Client: The target is a bacterial HicA family toxin from a type II toxin-antitoxin system: MTAGYLRNVAFRDALALAAAFGFKVDRIEGSHHILKHEDVAEFLNMQDVRGEAKPYQLRQFLRLVKRYDLRLRDKS

The starting antibody Fv is: VH: EVQLVQSGAEVKKPGASVKVSCKASGYNFLIYWIHWVRQAPGQGLEWIGGIIAKRRRIIYRRKFQGRVTMTADTSTSTVYMELSSLRSEDTAVYYCARDQYLTPAYWGQGTLVTVSS VL: DVQVTQSPSSLSASVGDRVTITCRSSQSLFEGDDPFSLSWYLHKPGKAPQLLIYETSNRASGVPDRFSGSGSGTDFTLTISSLQPEDFATYYCMQDKEDPWTFGQGTKVEIK

How does it sit?

Consultant: All structures and binding outcomes here are computed estimates, not measurements. Numbering runs sequentially along each chain, and residues not marked heavy or light belong to the target.

Heavy Lys54 and Arg55 form salt bridges with target loop residue Asp39. Heavy Trp33, heavy Leu102 and light Phe36 lie against an arginine-rich helical stretch, Tyr56 to Tyr68, whose charges pair with light-chain carboxylates.

Client: What about light D33Q, where the aspartate pairs with Arg7?

Consultant: Predicted binding is about unchanged, so the start remains the running best. The glutamine rests against Arg59 instead, suggesting that salt bridge is dispensable.

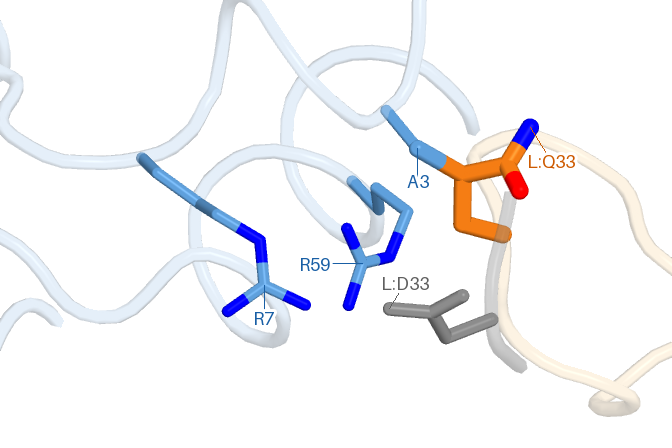
Light D33Q, with the old side chain gray, the new one orange, and target Ala3, Arg7 and Arg59 blue. The close-ups each come from a single predicted structure, whose polar contacts are dashed; a bond that most other predictions lack is treated as absent in the text.

Client: And heavy R55Y/D99W with light F36Y? Heavy Arg55 holds Asp39 and the backbone of Tyr68 and Asp69, heavy Asp99 neighbors Glu42, and light Phe36 covers the helix.

Consultant: This variant is predicted to weaken binding greatly. No reliable pose emerges; losing the arginine's bonds may contribute.

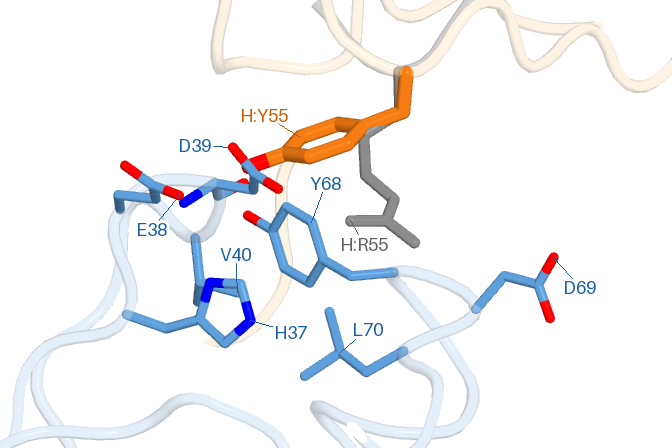
Heavy R55Y, overlaid on the earlier pose, near target Asp39, Tyr68 and Asp69.

Client: Heavy I31D/W33Y with light E31D? Heavy Ile31 touches Asp39 and Ala41, heavy Trp33 touches Arg67 and Tyr68, and light Glu31 grazes Arg59.

Consultant: That is computed to be highly unfavorable, with no dependable placement. A new carboxylate beside Asp39 could be repelled, though no replacement is isolated.

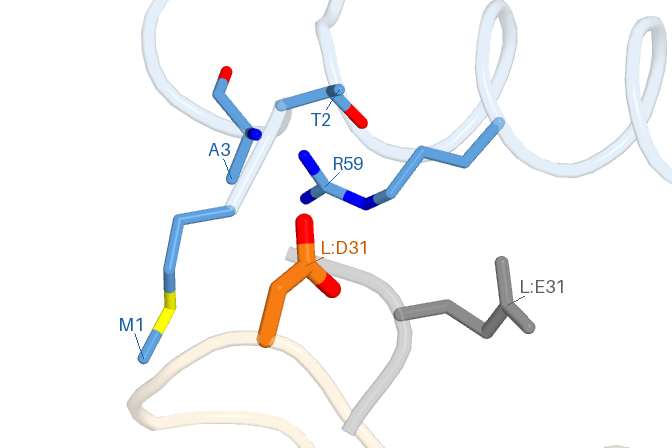
Light E31D, overlaid on the earlier pose, near target Ala3 and Arg59.

Client: Heavy R57K with light D96F/K97V? Heavy Arg57 pairs with Asp69 and light Asp96 with Arg63 and Arg67, while light Lys97 brushes Lys66.

Consultant: It is expected to reduce affinity. Heavy Lys57 touches Asp69 and bonds to Lys66's backbone, but both light replacements make scant contact. Losing the salt bridges of light Asp96, plus light Glu55's with Arg63, probably leaves the helix's charge poorly balanced.

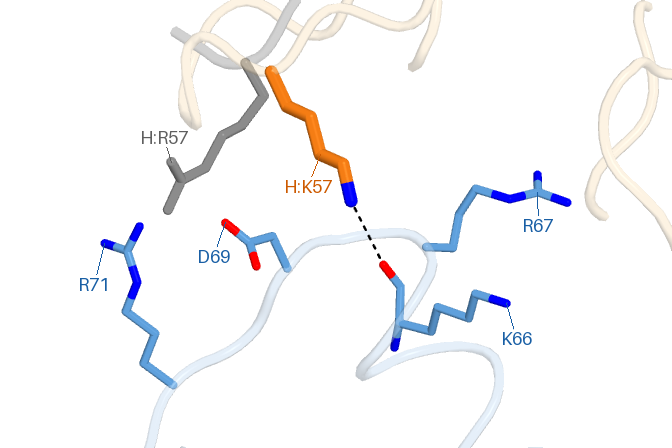
Heavy R57K near target Lys66 and Asp69.

Client: What of heavy D99A, at the aspartate near Glu42?

Consultant: It is predicted to stabilize the complex and becomes the running best. Alanine makes no lasting contact, but heavy Leu102 now reaches Glu42. Relief of charge repulsion is the likely reason.

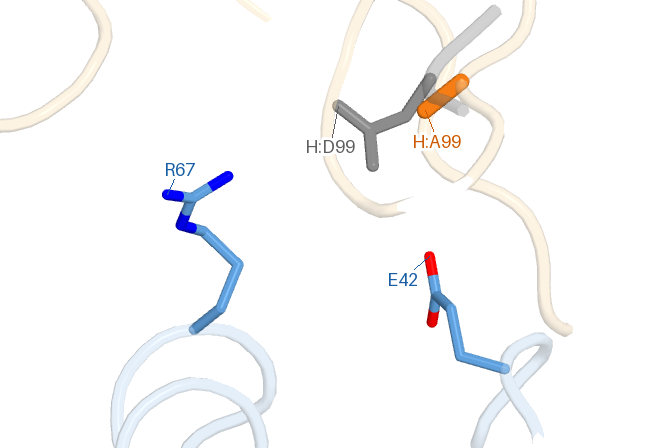
Heavy D99A near target Glu42 and Arg67.

Client: Heavy I31V/Y101N/P104M? The isoleucine meets Asp39 and Ala41, the tyrosine skims Glu42, and the proline has no consistent partner.

Consultant: A much weaker binder is expected. Its pose is uncertain, but replacing proline might reshape the loop carrying heavy Leu102.

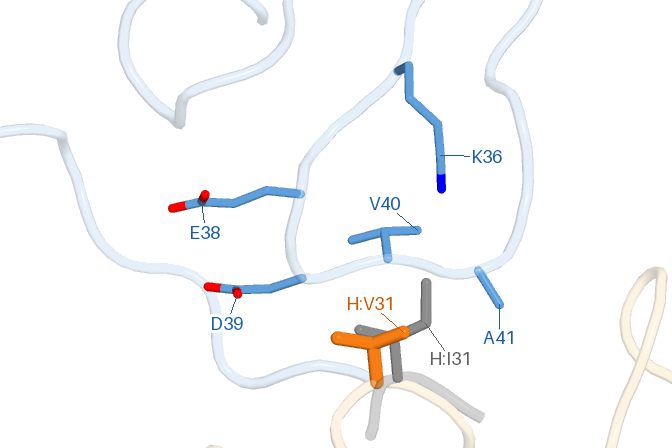
Heavy I31V near target Asp39 and Ala41.

Client: Heavy I52V/Y101N with light S37F? The isoleucine touches Tyr68, the tyrosine skims Glu42, and the serine has no regular contact.

Consultant: Together they are predicted to strengthen binding, and all join heavy D99A in the running best. Light Phe37 lies against Arg63, which loses its salt bridge with light Asp96, while both heavy replacements make only glancing contacts. Heavy Ile31 gains Val40, light Glu31 gains Ala3, and light Asp96's backbone bonds to Arg67. Aromatic packing against arginine may help, but the credit belongs to the set.

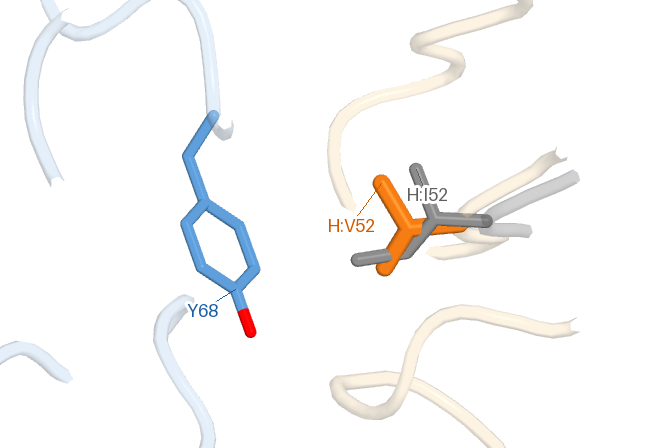
Heavy I52V near target Tyr68.

Client: How does heavy Y32W fare, where tyrosine rests on Ala41?

Consultant: The replacement is computed to be unfavorable. Tryptophan still meets Ala41, so the contacts don't explain the loss.

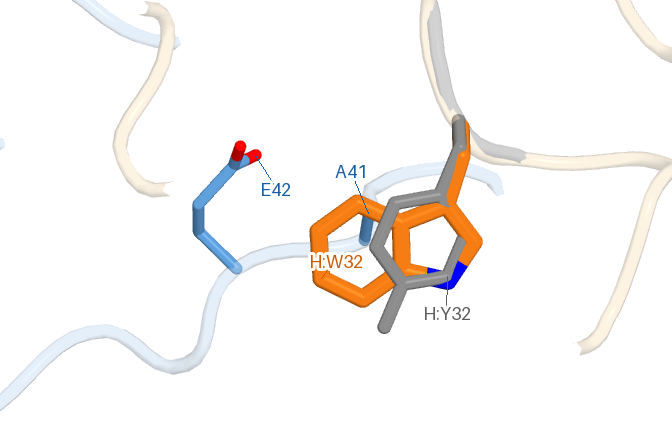
Heavy Y32W near target Ala41 and Glu42.

Client: Light D33E, where the aspartate now just grazes Arg59?

Consultant: Expected affinity holds level, and the running best stays. Glutamate grazes Arg59 too, although light Glu31 loses Ala3. This position seems peripheral.

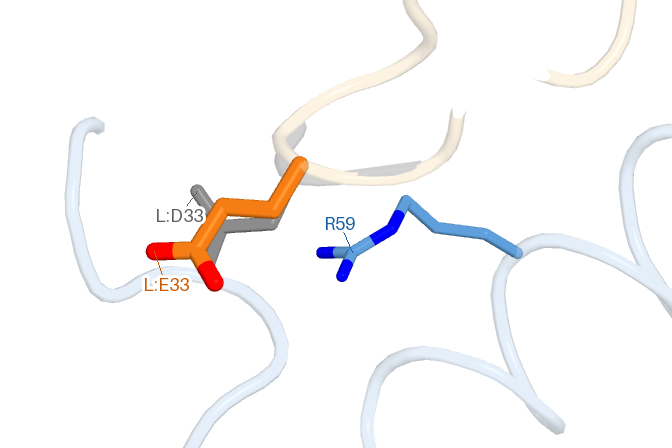
Light D33E near target Arg59.

Client: Heavy R57F/N101R/L102I? The arginine touches Asp69, the asparagine brushes Glu42 and Arg63, and the leucine nestles among Glu42, Arg63, Leu64, Arg67 and Tyr68.

Consultant: This is predicted to destabilize the complex severely, leaving no trustworthy pose. Isoleucine's branching might disturb that position's backbone hydrogen bonds to Glu42 and Arg67, or Arg63 might repel the new arginine.

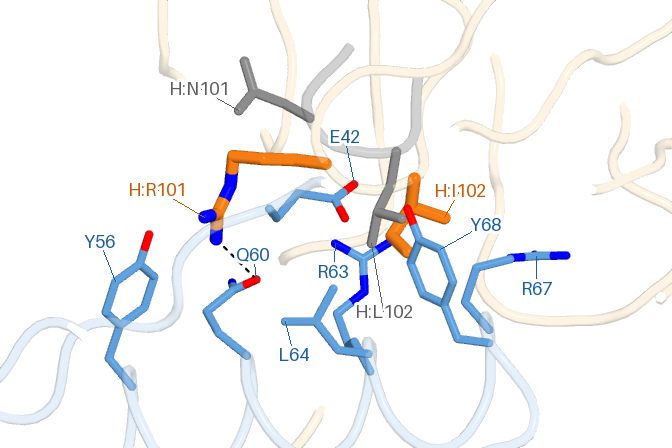
Heavy N101R/L102I near target Glu42, Arg63, Leu64 and Arg67.

Client: Heavy W33F/A99L with light W101L? Both tryptophans contact Arg67, the heavy one also Tyr68, and the alanine has no steady partner.

Consultant: The variant is expected to be a weaker binder. Heavy Phe33 keeps both partners, but the new leucines hardly reach Arg67, and heavy Leu102 loses its packing against Arg67 and Tyr68. Looser enclosure of Arg67 plausibly outweighs hydrogen bonds gained elsewhere.

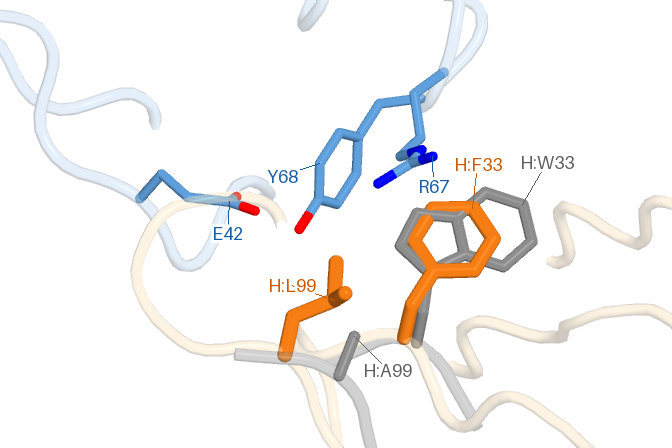
Heavy W33F/A99L near target Glu42, Arg67 and Tyr68.

Client: And heavy L102F alone, at the leucine between Glu42 and the helix?

Consultant: It is computed to be roughly neutral and isn't carried forward. Phenylalanine keeps both backbone hydrogen bonds and contacts Arg63, Leu64 and Arg67, which apparently suffices.

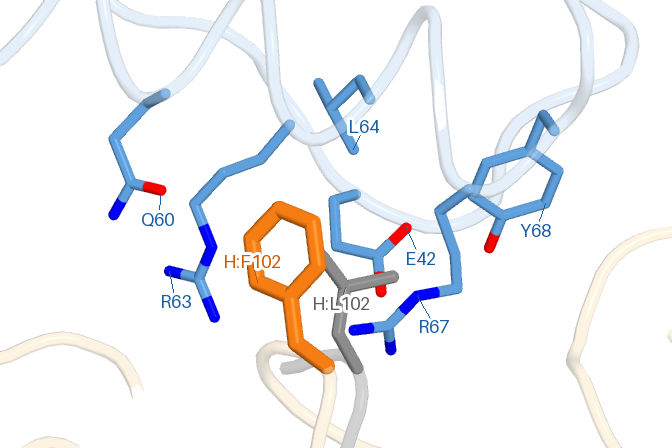
Heavy L102F near target Glu42, Arg63, Leu64 and Arg67.

Client: Heavy I31A/W33Y with light W101F? The isoleucine spans Asp39, Val40 and Ala41, and the tryptophans meet Arg67.

Consultant: These are expected to reduce affinity sharply. Both new rings still touch Arg67, and the tyrosine bonds to its backbone, but alanine retains only Ala41. Thinner packing on the target loop may be responsible, as may the smaller rings.

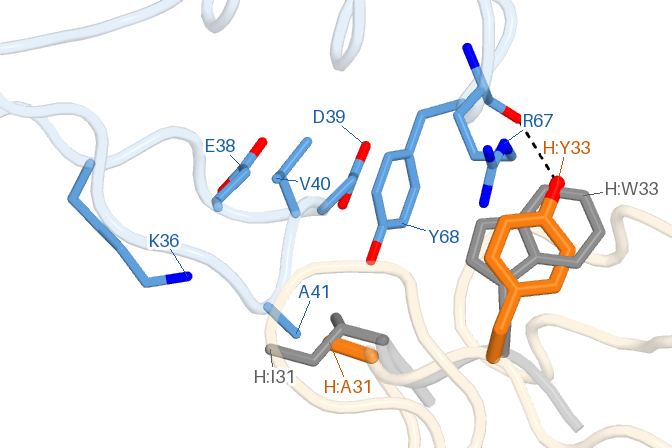
Heavy I31A/W33Y near target Asp39, Ala41, Arg67 and Tyr68.

Client: Heavy R55E/N101G with light D33Y? The arginine pairs with Asp39 and reaches Tyr68 through Leu70; the other two make marginal contacts.

Consultant: Binding is predicted to weaken greatly, and no pose is convincing. Glutamate would probably be repelled by Asp39 and Asp69, and glycine could loosen its loop.

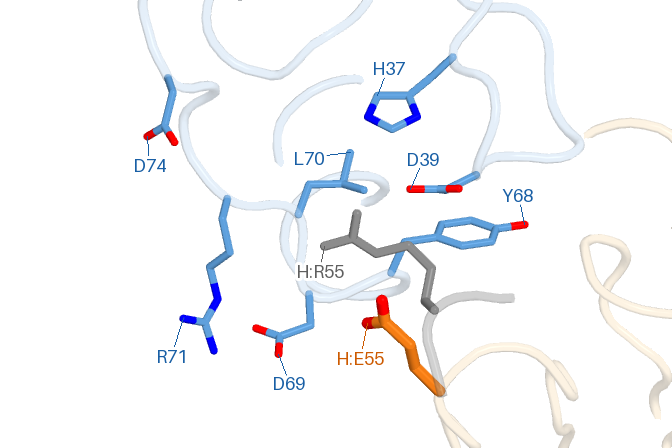
Heavy R55E near target Asp39, Tyr68 and Asp69.

Client: Light F36Y by itself? The phenylalanine covers Tyr56, Arg59, Gln60 and Arg63.

Consultant: Little change in affinity is predicted, so the running best stands. Yet tyrosine holds no persistent contact, which leaves this outcome unexplained.

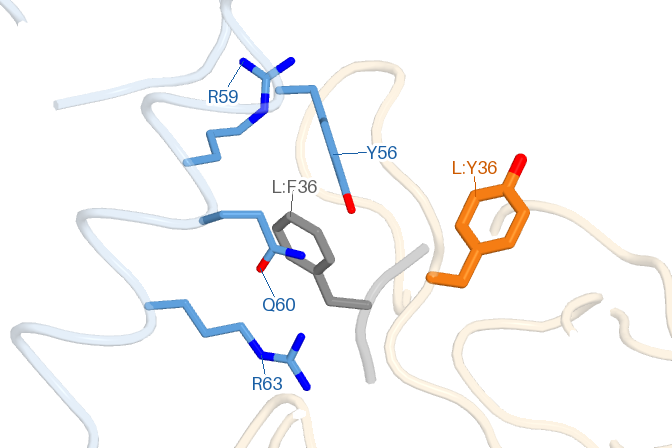
Light F36Y near target Tyr56, Arg59, Gln60 and Arg63.

Client: Heavy I31N/V52Y/L102W? The isoleucine lies along Asp39 to Ala41, the valine grazes Tyr68, and the leucine sits between Glu42 and the helix.

Consultant: The combination is computed to be strongly unfavorable. The pose shifts: tyrosine reaches Asp39, Ala41 and Tyr68, asparagine only brushes Ala41, and tryptophan lacks the leucine's backbone bonds. Heavy Lys54 also loses Asp39. Added bulk may push the binder out of place.

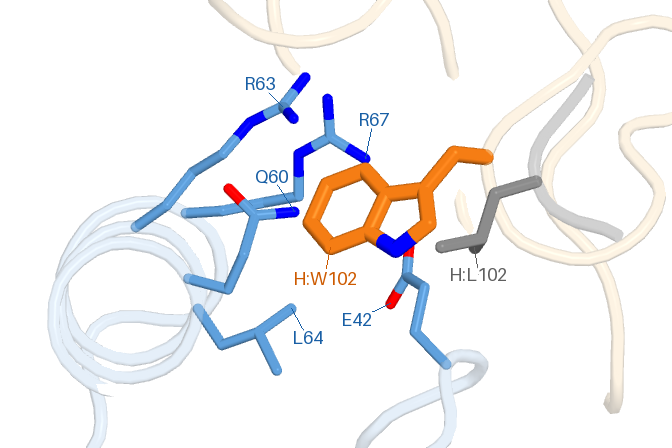
Heavy L102W, with the old binder overlaid on the new pose, near target Glu42, Arg63 and Leu64.

Client: Which design is best overall?

Consultant: Heavy I52V/D99A/Y101N with light S37F, which has a confidently modelled interface and is expected to be a far stronger binder than the start: VH: EVQLVQSGAEVKKPGASVKVSCKASGYNFLIYWIHWVRQAPGQGLEWIGGIVAKRRRIIYRRKFQGRVTMTADTSTSTVYMELSSLRSEDTAVYYCARAQNLTPAYWGQGTLVTVSS VL: DVQVTQSPSSLSASVGDRVTITCRSSQSLFEGDDPFFLSWYLHKPGKAPQLLIYETSNRASGVPDRFSGSGSGTDFTLTISSLQPEDFATYYCMQDKEDPWTFGQGTKVEIK

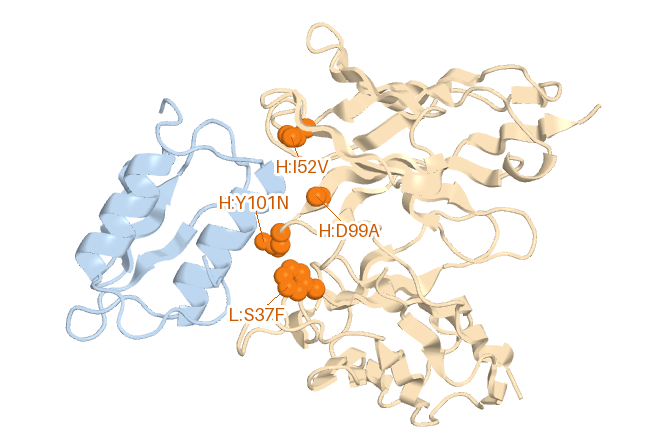
The final complex, with the target pale blue, the binder pale orange, and side chains that differ from the start as orange spheres.

Client: What does this target want from a binder?

Consultant: At its acidic loop, the predictions favor positive heavy Lys54 and Arg55 against Asp39, with heavy Ile31 and Tyr32 packed alongside. Near Glu42, they prefer small, neutral alanine to aspartate at heavy 99.

Along the basic helix, they favor carboxylates at light 34, 55 and 96, aromatic rings at light 36 and 37, and tryptophans at heavy 33 and light 101 around Arg67. Heavy 102 accepts leucine or phenylalanine with its backbone hydrogen bonds intact, and light 33 is tolerant.

They disfavor tryptophan at heavy 32. Combined replacements also argue, less specifically, against acids facing Asp39, shrinking heavy Ile31 or the two tryptophans, and crowding heavy 52 and 102 together.